# Nanobody mutations at a helical site on acylphosphatase

A histidine projecting from a helix marked this site on acylphosphatase from Synechococcus sp., alongside a patch of alanines, a tryptophan and a short loop. All structures here were computed rather than measured, as was every verdict on whether a mutation strengthened binding, weakened it or left it alone.

Target sequence: MSDRVRVHVWIRGRVQGVGFRAHTEAMALHAGVQGWVRNLRDGRVEAVFEGSPAAVEAMLRWCQQGSPGSVVEAIEQRSEPPEGLPTFEIRPTV

Starting nanobody: DVQLQESGGGLVQAGGSLRLSCAASGSISSFLIVGWWRQAPGKEREFVARILAGEDTRLADSVKGRFTISIDSAENTLALQMNRLKPEDTAVYYCFAIDRPIYWGQGTQVTVSS

The predicted pose of the binder on its target:
């Protein structure tokens, strides 16, 4: 069957208040990726992407530039065992 | 600004075939994601198919085995081959392309009569 991967990311820059989470959700829908995205109170965006390797790679490539108002300065990534997430959602800020 | 132009829609009887094409003002293969959505009257838009980075494809379960998505590099178009069409495939079909924002075409009507 298809391979499934999970990547956890922390994104720094001007990434809050610029439509980043909404665009991330739209991208996940179009790529066929499950997971979630949220703002962190320290100013970062945190996300988890689960899906095929190609779909997750597309999400990661998109995150390098982000939404049309954003400035992405750095992305930290961590590969994790897939959790089997059923949907993609925007989660509350923490 | 990217412009997308769909063509190939029309009226077809159930069991028939249509081929939709989408031309882009830039190179179709340069987009991160290209694909098709559709919207039937009174319903929300529904995912149909997409290609990631010009090679990885995914189709909605409702169209697997009947529809094929491809890029025609020579014509610089995205194509959707639709076979064994059913009345429930009746919808406006929209091409989309993603670079940083999402670009949408104007839509092309597909009507499948029983």
């Amino acid at each position: 069957m298809s391979d499934r991967v999970r990547v956890h990311v922390w994104i720094r820059g001007r990434v809050q208040g610029v439509g980043f989470r909404a665009h991330t959700e739209a991208m996940a829908l179009h790529a066929g990726v499950q997971g979630w995205v949220r703002n962190l109170r320290d100013g970062r965006v945190e996300a988890v992407f689960e899906g095929s390797p190609a779909a997750v790679e597309a999400m990661l490539r998109w995150c390098q530039q982000g939404s049309p108002g954003s400035v992405v300065e750095a992305i930290e990534q961590r590969s994790e065992p897939p959790e089997g997430l059923p949907t993609f959602e925007i989660r509350p800020t923490v | 600004d990217v412009q997308l132009q769909e063509s190939g829609g029309g009226l077809v009887q159930a069991g028939g075939s249509l081929r939709l094409s989408c031309a882009a003002s830039g190179s179709i293969s340069s987009f991160l994601i290209v694909g098709w959505w559709r919207q039937a009257p009174g319903k929300e838009r529904e995912f149909v198919a997409r290609i990631l980075a010009g090679e990885d494809t995914r189709l909605a379960d409702s169209v697997k085995g009947r529809f094929t998505i491809s890029i025609d590099s020579a014509e610089n178009t995205l194509a959707l081959q639709m076979n064994r069409l059913k009345p429930e495939d009746t919808a406006v079909y929209y091409c989309f392309a993603i670079d940083r924002p999402i670009y949408w075409g104007q839509g092309t009507q597909v009507t499948v009569s029983s």

Numbering runs sequentially along each chain, without an antibody scheme. Each variant was made from the parent sequence, meaning the best binder up to that point.

## 1. I33M/R58N/I98H

Binder Ile33 and Ile98 lay against target Met27 and His30, with Ile33 also reaching Ala31; binder Arg58 grazed target Ala31 and Gly32. The variant was predicted to bind worse. It yielded no reliable pose to explain why.

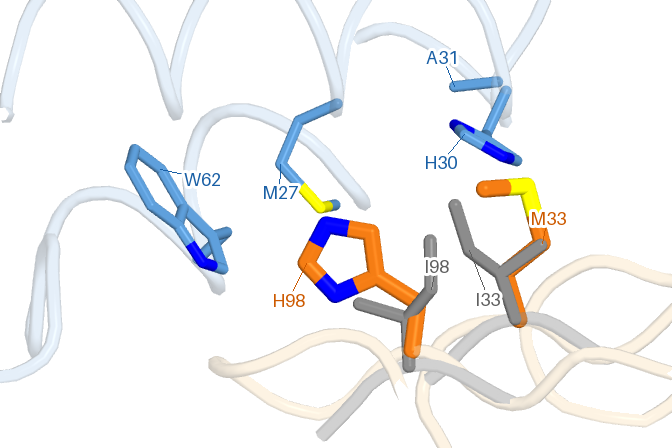
I33M/I98H overlaid on the parent pose near target Met27, His30 and Ala31, with old side chains gray, new ones orange and target residues blue. These views use one predicted model apiece and draw its polar contacts as dashes; some don't hold up in repeat predictions, and the text doesn't count them.

## 2. P101Y

Pro101, in the binder's CDR3, only brushed target Pro68. Tyrosine was predicted to be tolerated, with no clear gain, and was not kept. Its placement was uncertain.

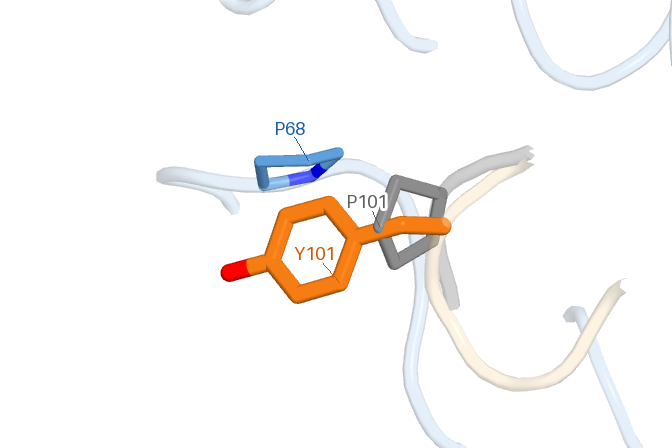
P101Y beside target Pro68.

## 3. I33L/A53S/D99T

Binder Ile33 rested on target Met27, His30 and Ala31, while binder Ala53 and Asp99 skimmed target Arg61 and Trp62, respectively. The combination was computed to be unfavorable. Without a trustworthy pose, the cause remained open.

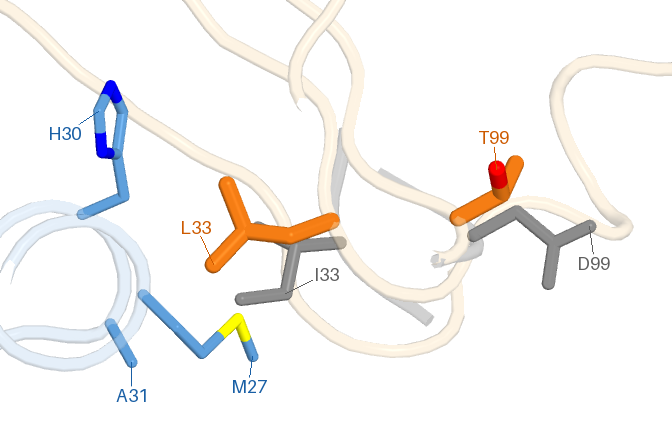
I33L/D99T with target Met27, His30 and Ala31.

## 4. R50K/R58I

In the binder's CDR2, Arg50 hydrogen-bonded to the backbone of target His30 and Ala31, while Arg58 made only marginal contact. Predicted affinity was lower. No dependable pose emerged, but lysine may have been unable to reproduce arginine's forked hydrogen bonding.

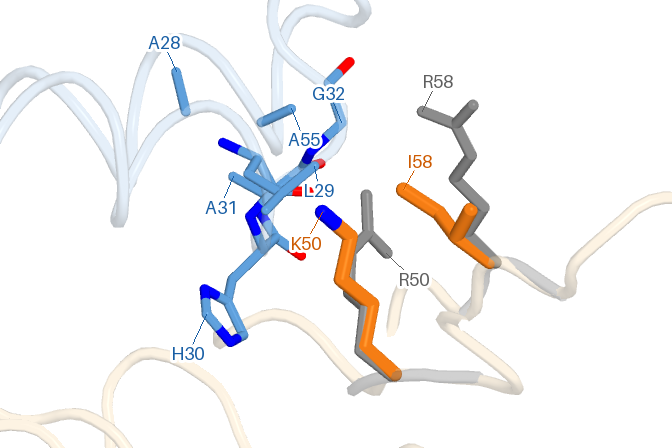
R50K/R58I overlaid on the parent pose near target His30, Ala31 and Gly32.

## 5. A53L/I102T

Binder Ala53 scarcely reached target Arg61, and binder Ile102 grazed target Ala26 and His30. This variant was predicted to bind better and became the parent sequence.

Leu53 lay across target Glu57, Ala58 and Arg61, Thr102 just brushed His30, and binder Leu32 gained contact with target Met27. Leucine's fuller coverage of the helix was a plausible cause, although neither mutation was tested alone.

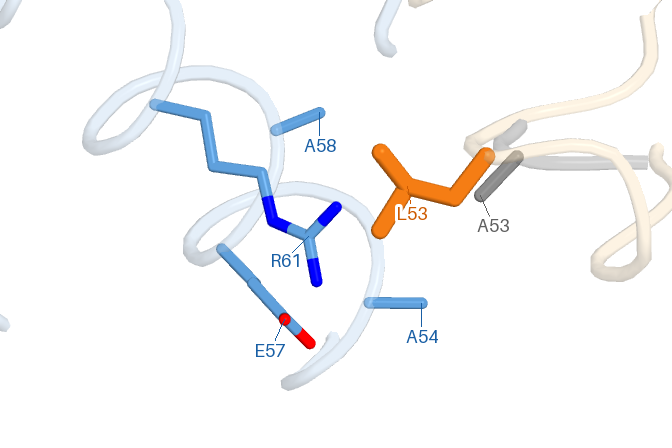
A53L with target Ala54, Glu57, Ala58 and Arg61.

## 6. F96D/P101Y

Binder Phe96 sat against target His30, and binder Pro101 now rested on target Pro68. By the model, the double mutant was far less likely to bind. It could not be placed reliably; removing an aromatic ring may have left His30 poorly covered.

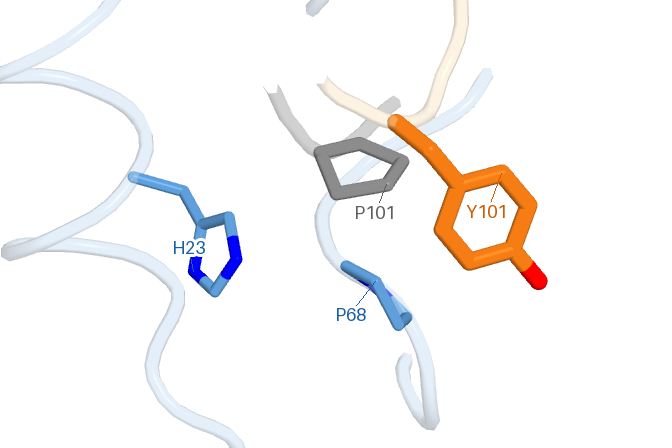
P101Y with target His23 and Pro68.

## 7. L52F/D99G

Binder Leu52 covered target Ala31, Ala54 and Ala55, whereas binder Asp99 hardly met target Trp62. The pair was predicted to be severely damaging. With the pose unresolved, phenylalanine's bulk and glycine's flexibility were both possible causes.

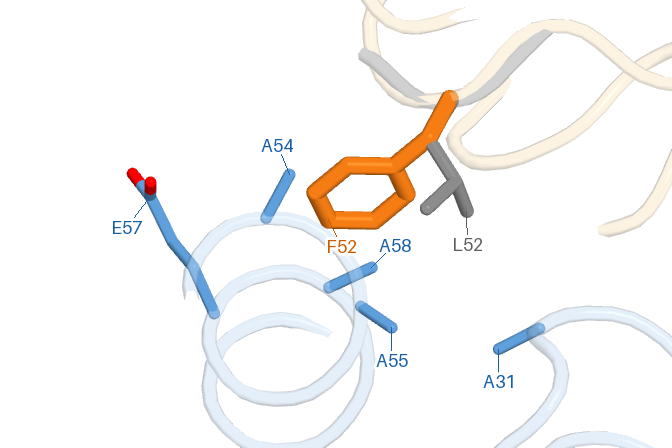
L52F overlaid on the parent pose near target Ala31, Ala54 and Ala55.

## 8. F96D/P101Y/T102I

Binder Phe96 and Pro101 contacted target His30 and Pro68, respectively, and binder Thr102 lightly touched His30. Predicted affinity was higher, and all three mutations were carried forward.

Asp96 hydrogen-bonded to His30, Tyr101 lay on Pro68, and Ile102 packed against target Met27 and His30. Elsewhere, binder Trp104 gained contact with His30, while binder Leu32 and Ile33 left Met27. Only T102I separated this sequence from variant 6, so the restored isoleucine made the difference in this background. It probably supplied nonpolar cover for His30 that threonine could not provide once Phe96 was gone.

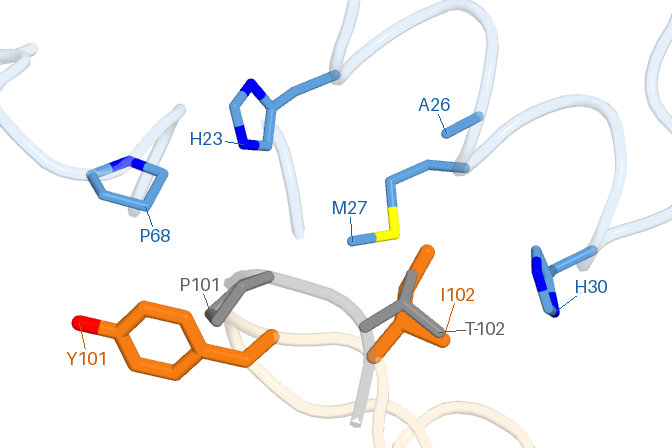
P101Y/T102I with target Ala26, Met27, His30 and Pro68.

## 9. L52V/L53D

Binder Leu52 occupied the target's alanine patch, and binder Leu53 spanned target Ala54, Glu57, Ala58 and Arg61. Replacing both was computed to be highly unfavorable.

Val52 retained only Ala54. Asp53 formed a salt bridge with Arg61, and binder Asp56 gained a hydrogen bond to target Ser52, but these polar contacts apparently could not repay the lost hydrophobic packing.

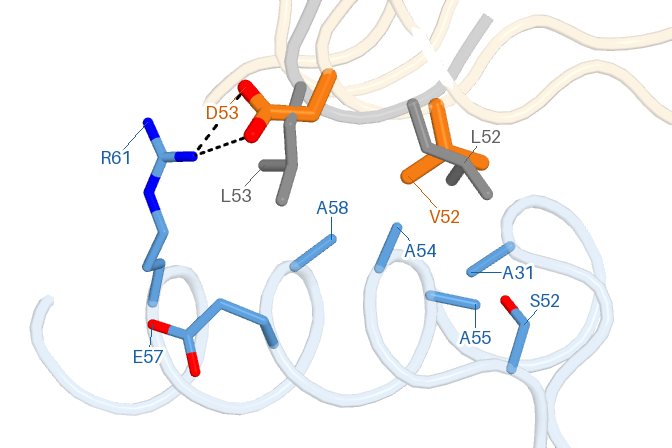
L52V/L53D with target Ala31, Ala54, Ala55 and Arg61.

## 10. D96R

Binder Asp96 was hydrogen-bonded to target His30. With arginine there, the nanobody was predicted to bind much worse.

Arg96 both bonded to and packed against His30, yet binder Ile33, Trp37 and Arg50 lost their packing with target Ala58, Leu29 and Ala31, respectively. The long, positively charged side chain may have unsettled the surrounding interface.

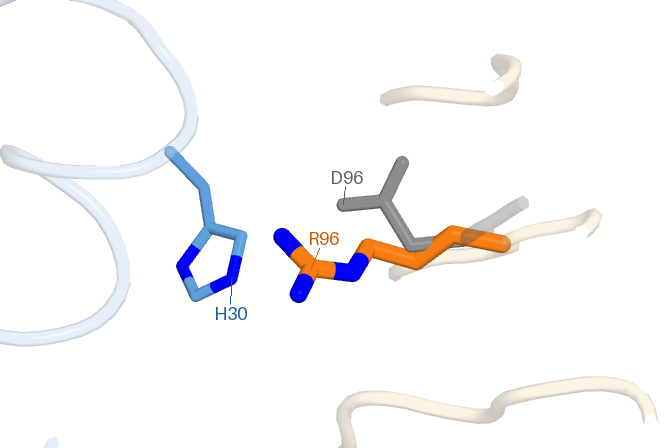
D96R beside target His30.

## 11. L32Y/R58L/D99Y

Binder Leu32 leaned on target Arg61 and Trp62, binder Arg58 formed a salt bridge with target Asp3, and binder Asp99 skimmed target Trp62 and Gln65. Predicted affinity fell sharply.

Both tyrosines hydrogen-bonded to Gln65, while Leu58 found no stable partner. The lost salt bridge or an oversized ring at binder position 32 could have outweighed the new bonds.

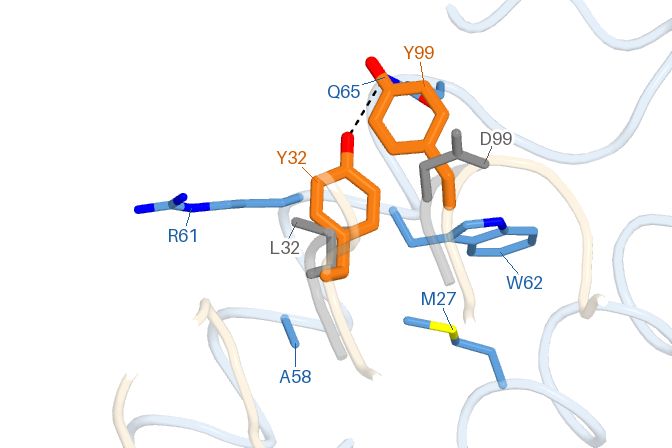
L32Y/D99Y with target Arg61, Trp62 and Gln65.

## 12. L52F/L53Q

The binder's Leu52 and Leu53 covered the target's alanine patch and the helix out to Arg61. The model rated this variant less likely to bind.

Phe52 kept the alanine contacts and added target Ala58, but Gln53 exchanged broad packing for a hydrogen bond to Arg61. Target His30 also lost its contact with binder Ile33 and its bond to binder Asp96, suggesting that the disturbance spread beyond CDR2.

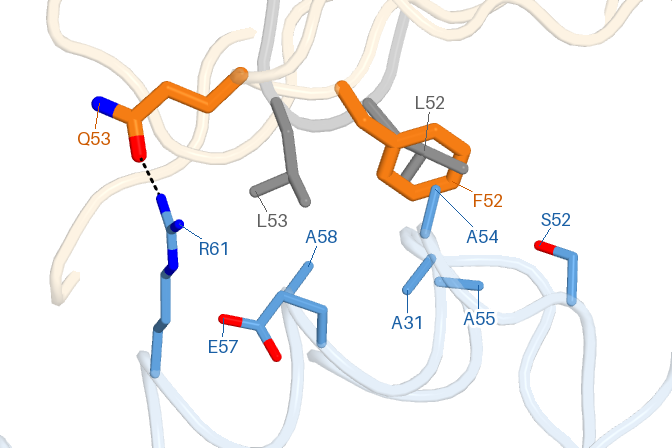
L52F/L53Q with target Ala31, Ala54, Ala58 and Arg61.

## 13. R58Y

Binder Arg58 was paired with target Asp3. Tyrosine was predicted to be advantageous, giving a new parent sequence.

Tyr58 packed against target Ser52 and hydrogen-bonded to it, although binder Ile33 lost touch with target Ala58. That close contact was perhaps worth more than a salt bridge made by a flexible side chain.

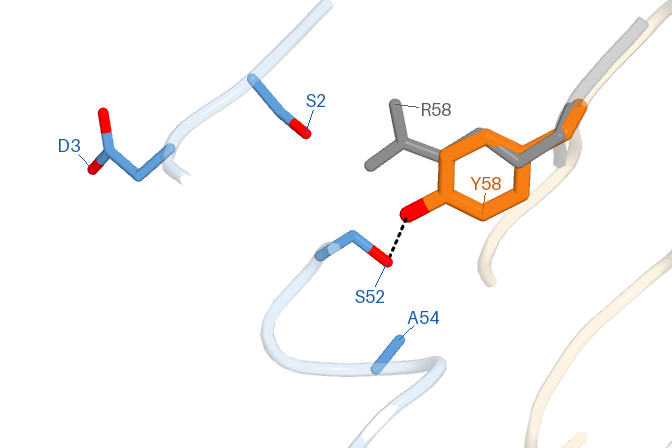
R58Y with target Asp3, Ser52 and Ala54.

## 14. L53W

Binder Leu53 stretched over target Ala54, Glu57, Ala58 and Arg61. Tryptophan was computed to be strongly unfavorable. Despite its size, it contacted only Arg61, probably because the rigid ring could not settle against the helix as leucine had.

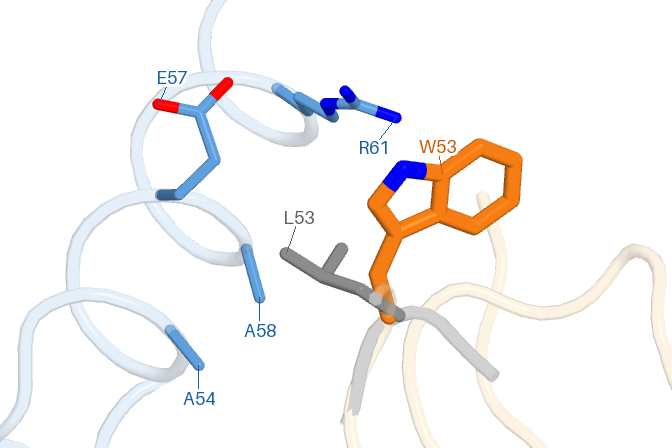
L53W with target Ala54, Glu57, Ala58 and Arg61.

## 15. L32F

Leu32, in the binder's CDR1, rested on target Arg61 and Trp62. The mutation left predicted affinity far lower. Phe32 kept both partners and added target Gln65, so the contacts did not explain the drop. Together with variant 11, it suggested that aromatic rings fitted poorly here.

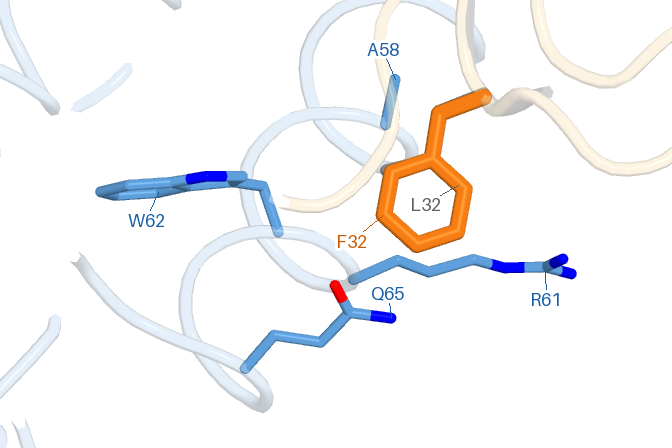
L32F with target Arg61, Trp62 and Gln65.

## 16. Y58Q/D96S

Binder Tyr58 and Asp96 engaged target Ser52 and His30, respectively, each through packing and a hydrogen bond. The changes were computed to be favorable together, and both entered the parent sequence.

Gln58 preserved the bond to Ser52, Ser96 only grazed His30, and binder Ile33 regained target Ala58. A small neutral residue may have been cheaper to bury than aspartate, but the two mutations' contributions could not be separated.

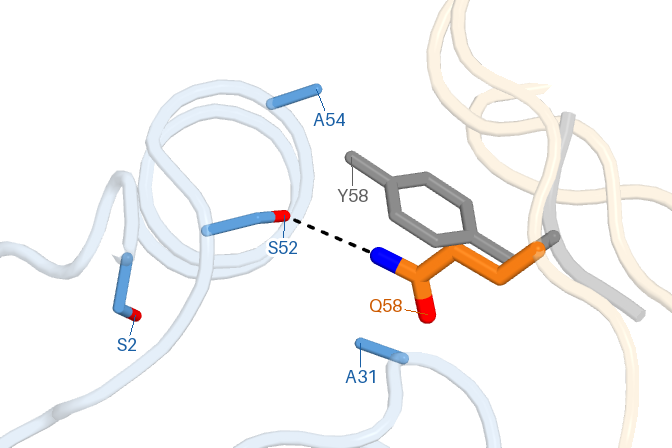
Y58Q with target Ala31, Ser52 and Ala54.

## 17. L32D/S96Q

Binder Leu32 lay against target Arg61 and Trp62, and binder Ser96 made faint contact with target His30. The variant was predicted to bind far worse. No credible pose was found; a charge in place of leucine's hydrophobic contact, or crowding by glutamine, might have been responsible.

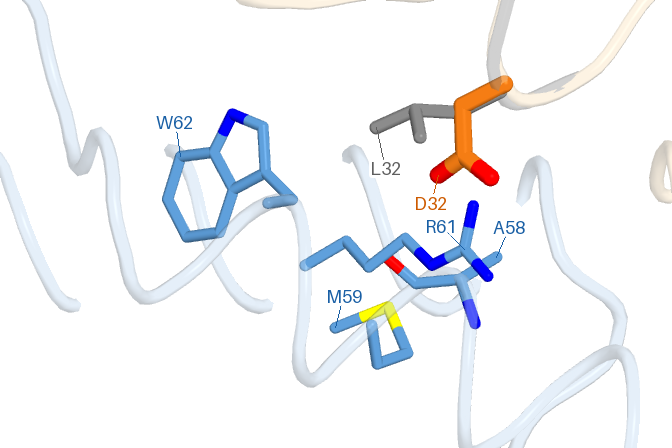
L32D overlaid on the parent pose near target Ala58, Arg61 and Trp62.

## The final design and the target's preferences

Variant 16 was the best overall and was predicted to bind far better than the starting nanobody, from which it differed by A53L/R58Q/F96S/P101Y. Its interface was modelled with confidence.

Final sequence: DVQLQESGGGLVQAGGSLRLSCAASGSISSFLIVGWWRQAPGKEREFVARILLGEDTQLADSVKGRFTISIDSAENTLALQMNRLKPEDTAVYYCSAIDRYIYWGQGTQVTVSS

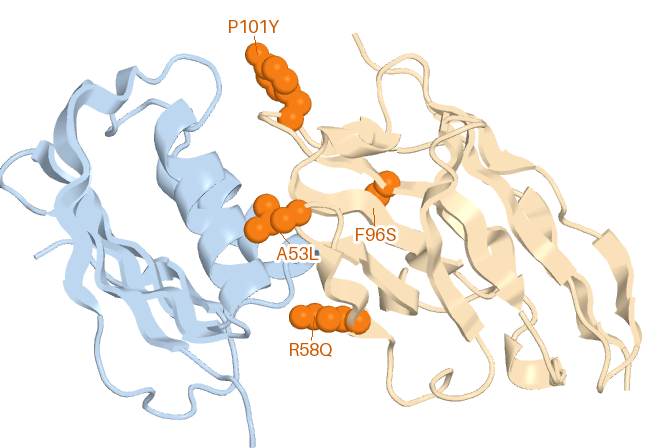
The final complex, with the target pale blue, the binder pale orange and the side chains of A53L/R58Q/F96S/P101Y as orange spheres.

The predictions favored surrounding target His30 with nonpolar side chains: binder Ile33, Trp37, Ile98, Ile102 and Trp104, with a small serine nearby at position 96. They also favored leucines at binder positions 32, 52 and 53, covering the target's alanine patch, Arg61 and Trp62.

Among polar contacts, they favored a neutral residue at binder position 58 able to hydrogen-bond to target Ser52. Binder Arg50 held the target backbone at Leu29 and His30, and binder Arg100, which was never varied, held it at Gln65, Gly66, Ser67 and Ser70. Next to it, binder Tyr101 rested on target Pro68.

By the model, the clearest things to avoid in the binder were phenylalanine at 32, tryptophan at 53, arginine at 96, and threonine at 102 alongside F96D/P101Y. Variants that traded leucine packing for new polar bonds were also consistently predicted to bind worse.